# Substitutions in a minibinder against a Hydractinia methyltransferase-like protein

The surface covered by the binder consisted of an exposed β-strand on the target, with neighbouring helices on one side and a further strand and loops on the other. The target was a trans-aconitate 2-methyltransferase-like protein from Hydractinia symbiolongicarpus, and the minibinder had 87 residues. All structures and outcomes here were computed, and none was confirmed by experiment.

Target sequence: MSTSNASDYLKHNDLMQKEVFEKLVSKLGVNTGFRCLDVGCGPGNLTKLLVDLVGKDGYVLGIDPDEGRINLAKEAFSQVPNLDFICINGGNMETDLQHFDIVCSNFVLHWMKNEEKWKTIQNVFTLLKPGGTFGFCCLLQLPKGAKHIYNFVEDKEKVAHIMNAEYSSLNEYKEKVSQYMFEIVEIQTIEHITAFQTLDQLLSWMNASANCNIDIFELYEKHKTDIKFEQNQNGEYLKRFKLIEVLVKKPNNHKNDVGALA

Starting binder sequence: MDPDAPLFVTLLLPFSLDDGPRYIIVVQVGLAEEELSPEARRQLAALRRRMRRARSEEEAQRIAEEVIAVLARAARRAERARARRRR

Folding the sequences together gives this model.
């Protein structure tokens, strides 16, 4: 296996999430001077793109429960004065945070347990200004093929987060955002299909995107007679996953909770 | 900026079923957009038009497979050209 290709495919996952994030953000109507919240910001690379949109007079806050990722984000962007990061879970967001024009969340909610997921959405409603917009994109189901290869991982704890994630349906998300008094602007189902010309390309992508501290190449080599990946008639390897994209708005005439407005 | 980062063509293939939510199939293949021939671009445009008229998820999936085939052929052609230049 060529190790030079592995570094190239580490960036593939970043580009895909960046493209999805940029598309989501383009629909949110971010303007100069806006205050934006990024829920599940990770190391902040995509969060920084919001800073470019809001400009010097705007403000961007990123939150993530992973202390390591937040520390990386603070280090990487310490010289950006209108960008801050807080280590906190979205379900535990404090209502005394400043109100936001825009909240976004990209590839995050499907990792949360259901109670945490719904509390996060509820907290977002409180933190939005009247007329503010919340947009999110997340997985609806375990990606095809993931079950097949991850079943061979001996240390089940390494993949438990992936294998035991609590996915929610389109209807559940629709019901919850309506229950919390959001106005639905748009709901879309997105099926993302990436085609790879070679097995090495697919394995490199899986190794980069899994982020579960396993060596996908080593696992495949050990079990390759039992592992089969989806291929089309022309031999391309297909990686599929299904997403929901939701855009919702807090009504202009809704009063915020007393503790959320100063 | 990394000049060696792989490039991907991303095509958004929106379609709507009459009484259902909006759907988008996104196809990604590793190649630079400038490596698409005029013929490939015409084929992709025709496939996008067919996708807008798709009446079922099964039809949409078949059209997406055709899009993948066009992009994959372009990617294989481009890779062979790059390999020849490296010699």
């Amino acid at each position: 296996m060529s190790t030079s290709n592995a570094s190239d495919y580490l960036k593939h996952n970043d580009l895909m999430q960046k493209e999805v994030f940029e598309k989501l953000v383009s629909k949110l109507g971010v303007n100069t001077g806006f205050r934006c919240l990024d829920v599940g910001c990770g190391p902040g690379n995509l969060t920084k793109l919001l800073v470019d949109l809001v400009g010097k007079d705007g403000y961007v806050l990123g939150i993530d429960p992973d202390e390591g990722r937040i520390n990386l984000a603070k280090e990487a962007f310490s010289q950006v004065p209108n960008l801050d990061f807080i280590c906190i879970n979205g379900g535990n967001m404090e209502t005394d945070l400043q109100h936001f024009d825009i909240v976004c969340s990209n590839f995050v909610l499907h990792w949360m347990k259901n109670e945490e997921k719904w509390k996060t959405i509820q907290n977002v409603f409180t933190l939005l200004k009247p007329g503010g917009t919340f947009g999110f994109c997340c997985l609806l189901q375990l990606p095809k093929g993931a079950k097949h290869i991850y079943n061979f991982v001996e240390d089940k704890e390494k993949v438990a987060h992936i294998m035991n994630a609590e996915y929610s349906s389109l209807n559940e998300y629709k019901e919850k955002v309506s229950q919390y008094m959001f106005e639905i602007v748009e709901i879309q189902t997105i099926e993302h299909i990436t085609a790879f010309q070679t097995l090495d390309q697919l394995l490199s992508w899986m190794n980069a995107s899994a982020n579960c501290n396993i060596d996908i190449f080593e696992l495949y080599e050990k079990h390759k007679t039992d592992i089969k990946f989806e291929q089309n008639q022309n031999g391309e390897y297909l990686k599929r996953f299904k997403l929901i994209e939701v855009l919702v708005k807090k009504p202009n005439n809704h009063k915020n909770d007393v503790g959320a407005l100063a | 900026m990394d000049p060696d980062a792989p490039l991907f063509v991303t095509l958004l293939l929106p379609f709507s079923l009459d009484d259902g939510p909006r759907y988008i199939i996104v196809v990604q293949v590793g190649l630079a957009e400038e490596e698409l021939s005029p013929e490939a671009r015409r084929q992709l445009a025709a496939l996008r038009r067919r996708m807008r008229r798709a009446r079922s998820e099964e039809e949409a999936q078949r059209i997406a497979e055709e899009v993948i085939a066009v992009l994959a052929r372009a990617a294989r052609r481009a890779e062979r050209a790059r390999a020849r230049r490296r010699r």

In the starting model, the binder's second strand (R22 to Q28) paired with the target's strand from T189 to A195. Its first strand faced the target's H12, E19 and K23, while its second helix reached the target's E191, E236 and R240. Each step changed the running best, initially this design, and was compared with it.

## Step 1: D4->S, F8->Y, T10->V

With D4->S, F8->Y and T10->V, the modelled interface deteriorated sharply. Binder F8 had rested against target H12 and binder T10 had hydrogen-bonded to target E19, while D4 had no lasting contact. Valine lacks threonine's hydroxyl, which may have mattered, but the variant could not be placed reliably and the cause remained open.

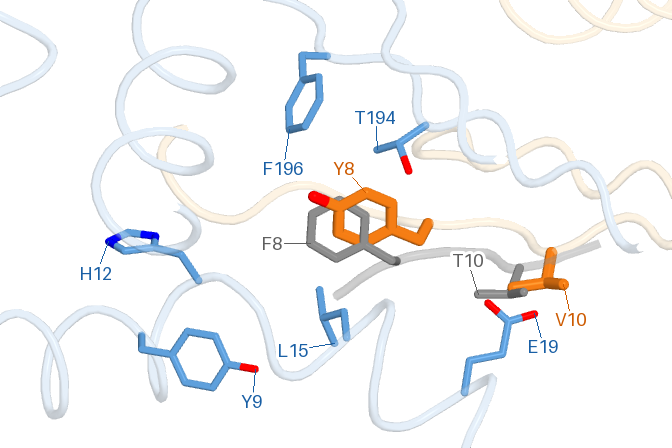
F8->Y and T10->V near target H12 and E19, with old side chains gray, new ones orange and target residues blue. Each close-up shows one of several predicted models, with close polar atoms joined by dashes; the discussion ignores those that don't recur across predictions.

## Step 2: D2->N, E65->M, A69->M

The combination of D2->N, E65->M and A69->M scored far below the running best. Binder D2 had formed a salt bridge with target K11, and binder E65 and A69 had grazed target R240 and N234. Lost charge or added bulk could have been responsible, though no dependable pose emerged to distinguish them.

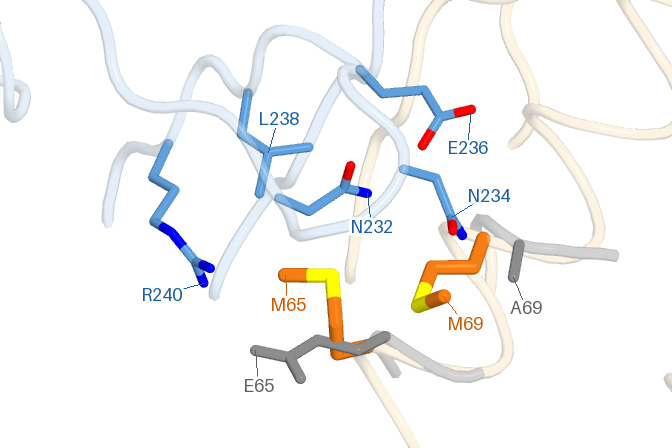
E65->M and A69->M laid onto the earlier pose, near target N234 and R240.

## Step 3: Q61->D, A75->H, R76->Y

The predicted effect of Q61->D, A75->H and R76->Y was strongly negative. Binder Q61 had hydrogen-bonded to target E191 and R240, binder R76 had paired with target E236, and A75 had brushed target Q197. Aspartate is shorter than glutamine and might repel E191, while tyrosine cannot form a salt bridge. The placement was too uncertain to check either idea.

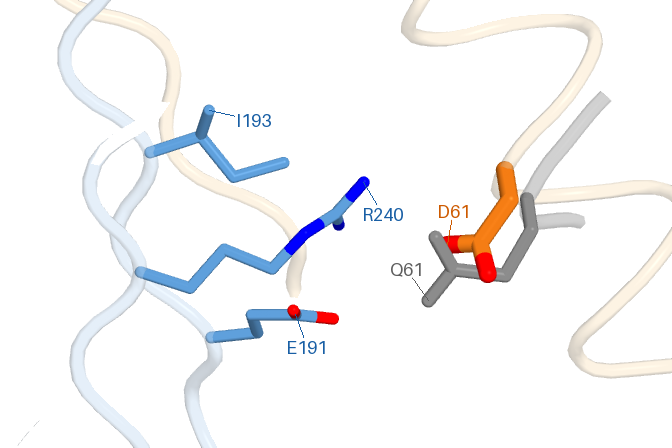
Q61->D with target E191, I193 and R240.

## Step 4: P6->V, I24->V

P6->V and I24->V left the score essentially unchanged and were not kept. Binder position 6 lost a faint contact with target L15. Binder V24 gave up isoleucine's packing against target Q188 but retained the backbone hydrogen bonds to target T189 and E191, suggesting that the extra methyl group contributed little.

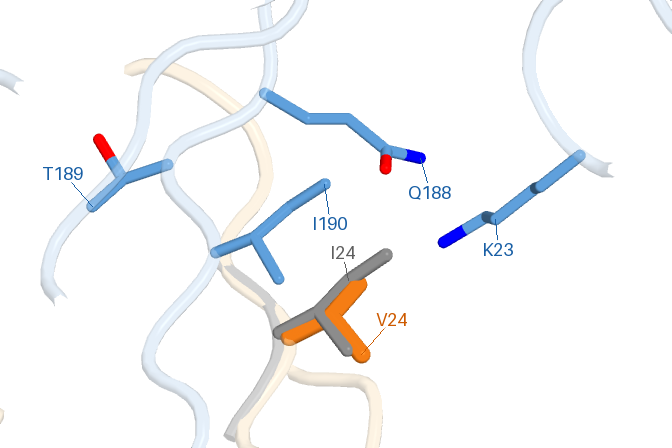
I24->V beside target Q188, T189 and I190.

## Step 5: T10->A, A69->V, A75->M

After T10->A, A69->V and A75->M, the design fell far below the running best. Binder position 10 exchanged its hydrogen bond to target E19 for a glancing contact with target I193. Binder V69 still only skimmed target N234, and M75 lost the light touch on target Q197. As in step 1, removing T10's hydroxyl accompanied a large drop, without being tested alone.

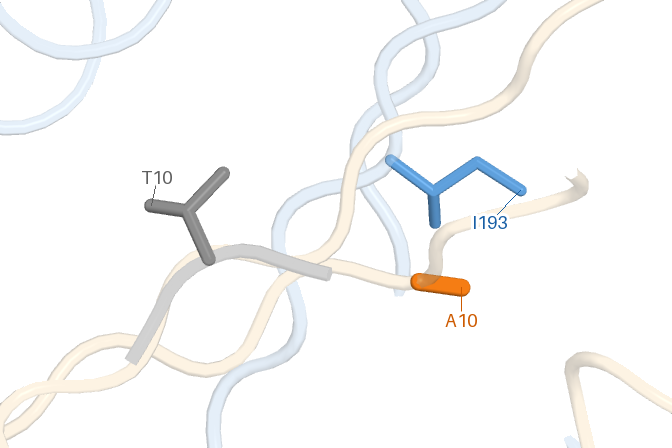
T10->A near target I193, with the old binder laid onto the new pose.

## Step 6: V26->Y, Q28->I

V26->Y together with Q28->I made the modelled interface deteriorate greatly. Binder V26 and Q28 had supplied backbone hydrogen bonds to target E191, I193 and A195, and Q28 had also bonded to target E19, H192 and T194. Now Y26 merely packed against target I193, and I28 grazed A195. Binder F8 gained target L15, but binder Q61 lost both its hydrogen bonds. The new side chains apparently disrupted the strand pairing.

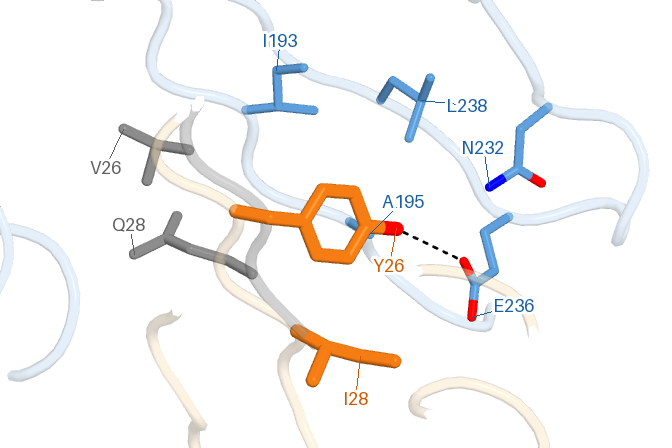
V26->Y and Q28->I near target I193 and A195, with the old binder laid onto the new pose.

## Step 7: V26->A, A72->E, R76->I

A large negative effect was predicted for V26->A, A72->E and R76->I. Binder V26 had packed against target H192, while binder A72 and R76 had both met target E236. Alanine favors strands less than valine does, and the helix substitutions brought in a negative charge and removed a positive one beside an acidic residue. Both explanations were plausible, but the model settled on no trustworthy pose.

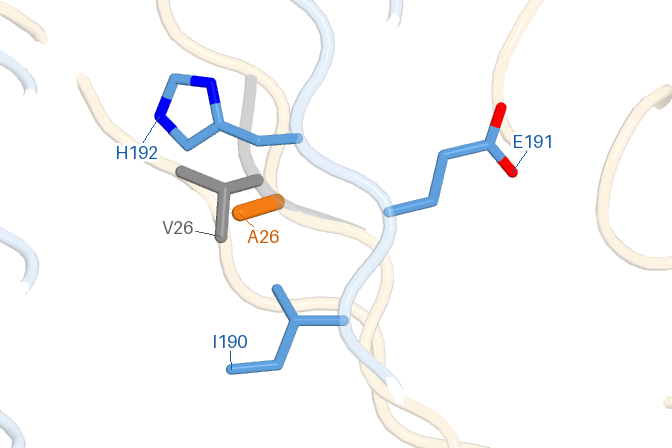
V26->A beside target I190, E191 and H192.

## Step 8: D18->G, Y23->H

With D18->G and Y23->H, the modelled interface plainly improved, and this variant became the running best. Binder Y23 had packed against target T189, whereas H23 hydrogen-bonded to it. Binder I24 also gained packing on target I190. A smaller polar ring seemed to suit the threonine's hydroxyl, although G18, which made no steady contact before or after, might have helped by relaxing its loop.

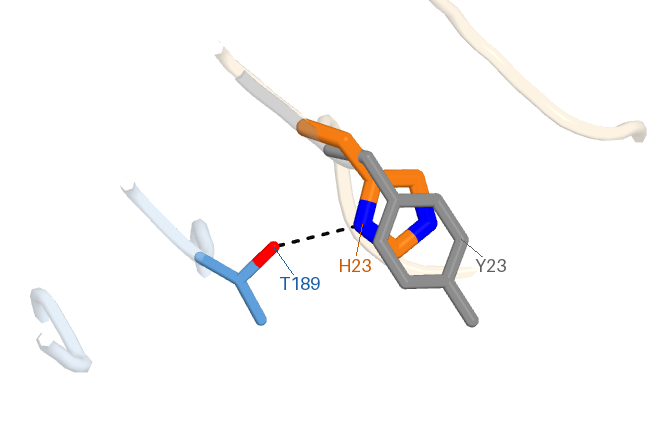
Y23->H beside target T189.

## Step 9: P6->K, P21->L, V26->L

The variant carrying P6->K, P21->L and V26->L scored far below the new running best and had no reliable placement. Binder P6 had skimmed target Y9, P21 had lain against target L170 and I187, and V26 had packed on target H192 within the paired strand. Tyrosine, alanine and leucine at position 26 had now all accompanied large drops, hinting that valine's compact, β-branched shape mattered.

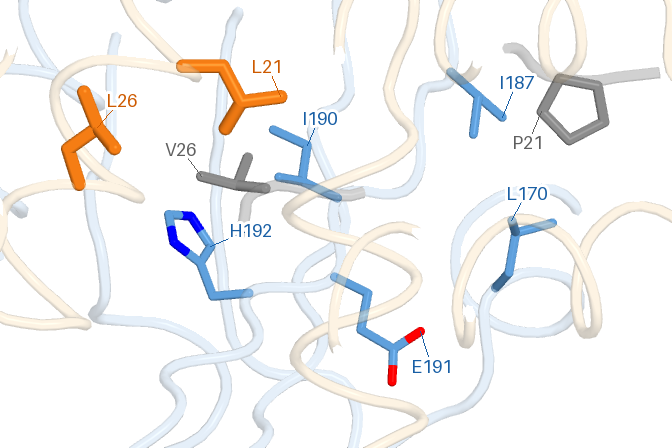
P21->L and V26->L laid onto the earlier pose, near target L170, I187 and H192.

## Step 10: P21->L, I24->V, Q28->S

P21->L, I24->V and Q28->S had a clearly positive predicted effect, and all three were carried forward. Binder L21 covered the same hydrophobic pair as proline, target L170 and I187. V24 shifted its packing from target I190 to Q188, and binder R22 gained packing against target E186 and Q188.

Binder S28 lost glutamine's hydrogen bond to target T194 but still packed there and kept the backbone bonds to target I193 and A195. Smaller side chains may have let the strands settle together, though no single substitution could be credited.

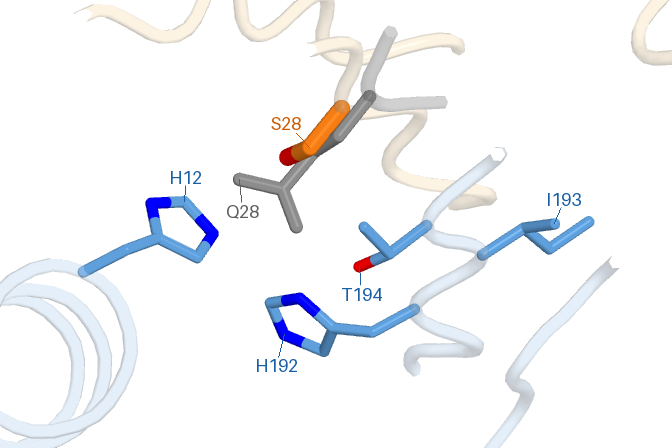
Q28->S near target H192, I193 and T194.

## Step 11: I68->Y, A69->K

The modelled interface deteriorated steeply with I68->Y and A69->K. Binder I68 had lightly touched target I193, A195, N232, E236 and L238, whereas Y68 packed against N232 and L238. Binder position 69 traded a slight contact with target N234 for a hydrogen bond to target Q233. These firmer contacts did not explain the drop, although extra bulk may have displaced the helix.

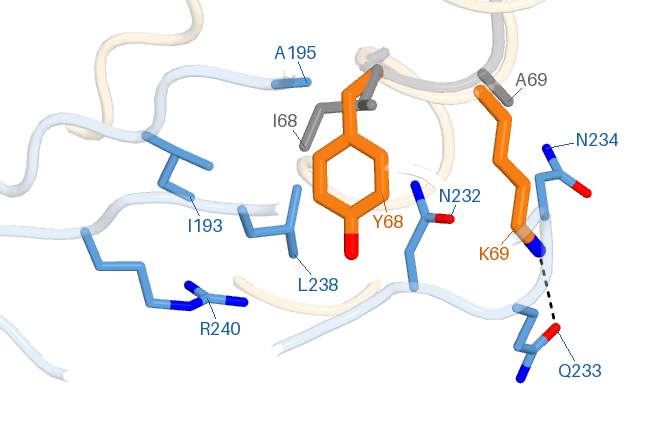
I68->Y and A69->K near target N232, Q233 and L238.

## Step 12: P6->F, L21->P, S28->M

P6->F, L21->P and S28->M scored plainly below the running best. Binder position 6 remained out of contact. Binder P21 held target I187 but lost L170, and R22 stopped packing against target E186. M28 kept its backbone bonds and added target M16 and H192, while the binder's first strand gained packing on target L15, E19 and K23. The losses around position 21 may have outweighed those additions.

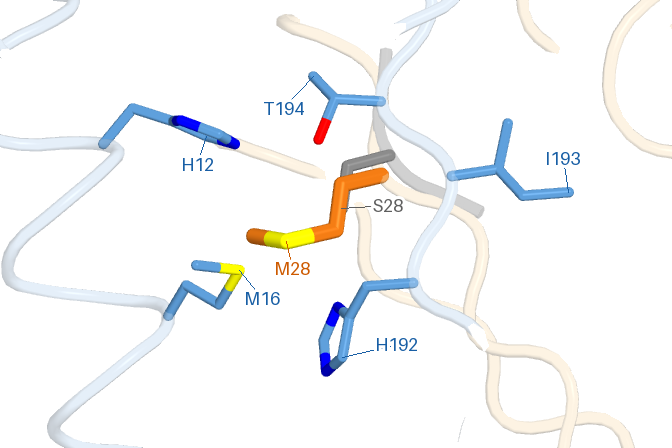
S28->M among target M16, H192 and T194.

## Step 13: F8->T, V24->I, S28->M

The net predicted effect of F8->T, V24->I and S28->M was negligible, so the running best stayed. The pose nevertheless shifted. Binder position 8 moved from target Y9 and H12 to L15 and W205. Binder I24 and M28 lost their backbone bonds, packing instead on target I193 and on target A195 and Q197, respectively.

Binder L21 left target L170 and I187 for Q188, and binder T10 bonded to target E19. A similar score thus concealed a different arrangement.

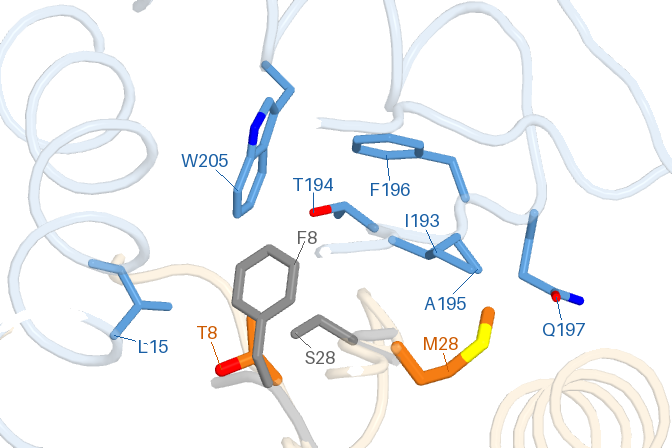
F8->T and S28->M with target L15, A195, Q197 and W205.

## Step 14: D4->I, A72->L

D4->I and A72->L scored about level with the running best and were set aside. Binder I4 made new, faint contacts with target D8 and K11. Binder L72 kept alanine's contact with target E236 and reached A195, while binder R76 gained packing on target Q197. There seemed to be room for leucine, without a predicted benefit.

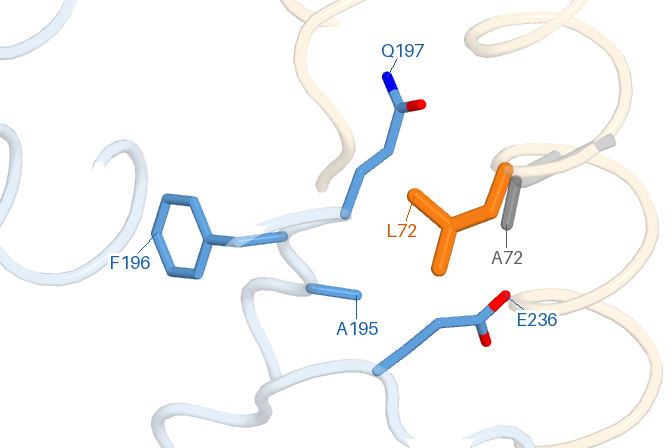
A72->L near target A195, Q197 and E236.

## Step 15: P6->A, L12->A, L21->T

The modelled interface held steady under P6->A, L12->A and L21->T, which were not adopted. Binder position 6 stayed clear of the target, and A12 lost a marginal contact with target K23. Binder T21 still covered target L170 and I187, adding packing on Q188 and a hydrogen bond to K174. Binder E65 gained a salt bridge with target R240. Threonine's methyl and hydroxyl appeared to suit this mixed patch.

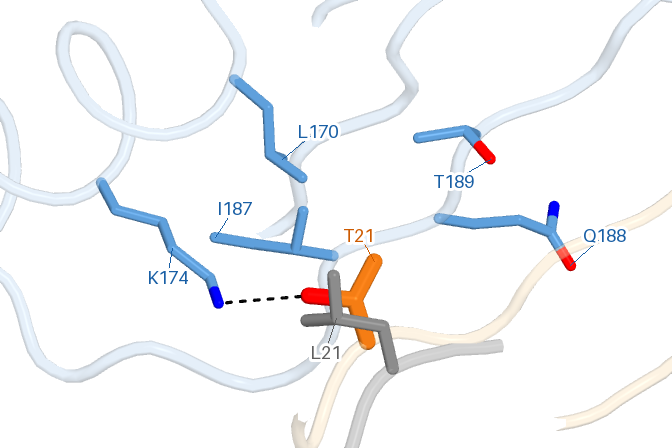
L21->T with target L170, K174 and I187.

## Step 16: P6->K, T10->K

P6->K and T10->K produced no appreciable change in score, and the running best was retained. Binder position 6 again made no lasting contact. Binder T10 had only grazed target H12, whereas K10 formed a salt bridge with target E19, perhaps offset by binder R22 approaching the likewise positive target K27. With P6->K tolerated here and P21->L in step 10, V26->L became the likeliest cause of the drop in step 9.

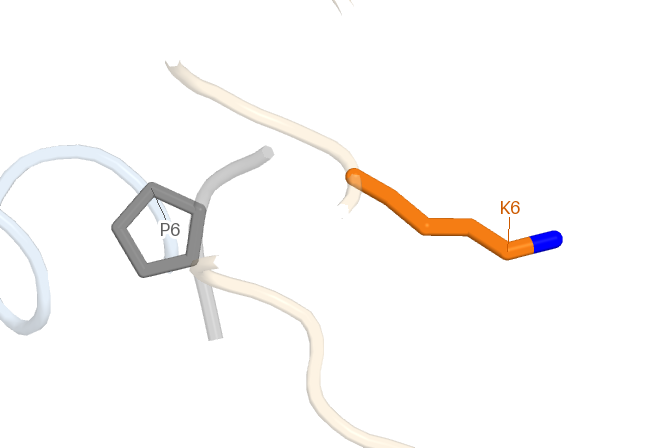
P6->K with the old binder laid onto the new pose and no target residue close enough to draw.

## Step 17: D2->S, R76->K

For D2->S and R76->K, the predicted effect was roughly neutral, and neither was kept. Binder D2 no longer had a steady contact, and S2 just brushed target D8. Binder K76 lost arginine's salt bridge with target E236 and reduced its hydrogen bond with target Q197 to a light touch. That salt bridge therefore seemed dispensable, at least with a positive charge retained.

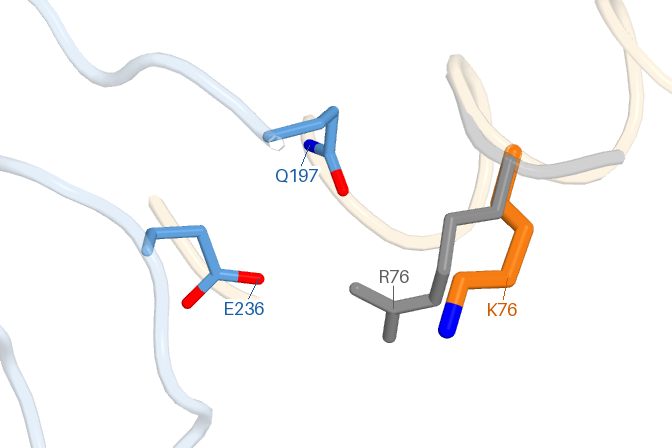
R76->K near target Q197 and E236.

## The final design

The best design overall came from step 10. It carried D18->G, P21->L, Y23->H, I24->V and Q28->S, scored far above the start and had a confidently predicted interface.

Final binder sequence: MDPDAPLFVTLLLPFSLGDGLRHVIVVSVGLAEEELSPEARRQLAALRRRMRRARSEEEAQRIAEEVIAVLARAARRAERARARRRR

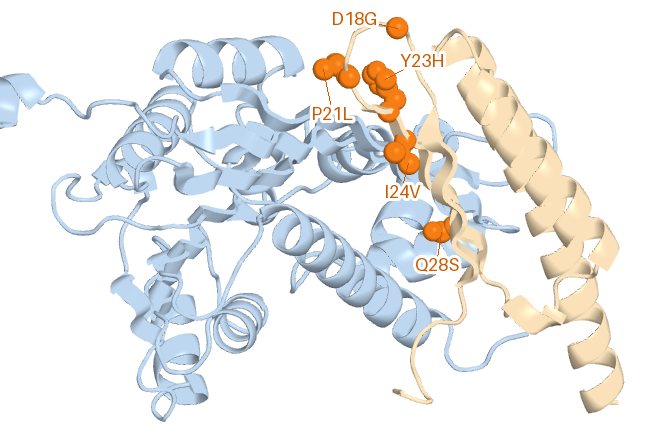
The final complex, with the target pale blue, the binder pale orange and side chains differing from the start as orange spheres.

## What this target wants from a binder

The predictions favored a binder strand paired with target I187 to A195 through the backbones of binder positions 22, 24, 26 and 28. The preferred design had arginine at 22 against target E186, a hydrogen-bonding histidine at 23 against T189, and compact side chains at 24, 26 and 28. Valine at 26 looked especially worth preserving, with I25 beside it packing on target I193.

Around the strand, the models favored leucine or threonine at binder position 21, over target L170 and I187. The final design also kept F8 against target Y9 and H12, and Q61 bridging target E191 and R240. Alanine or leucine at 72 and arginine or lysine at 76 were acceptable near target E236.

The changes to avoid, judging from the predictions, were replacing binder V26, enlarging positions 68 and 69, and adding acidic residues near target E191 or E236. Each was seen only alongside other substitutions, so these remained inferences. Additional contacts alone were a poor guide to a better modelled interface.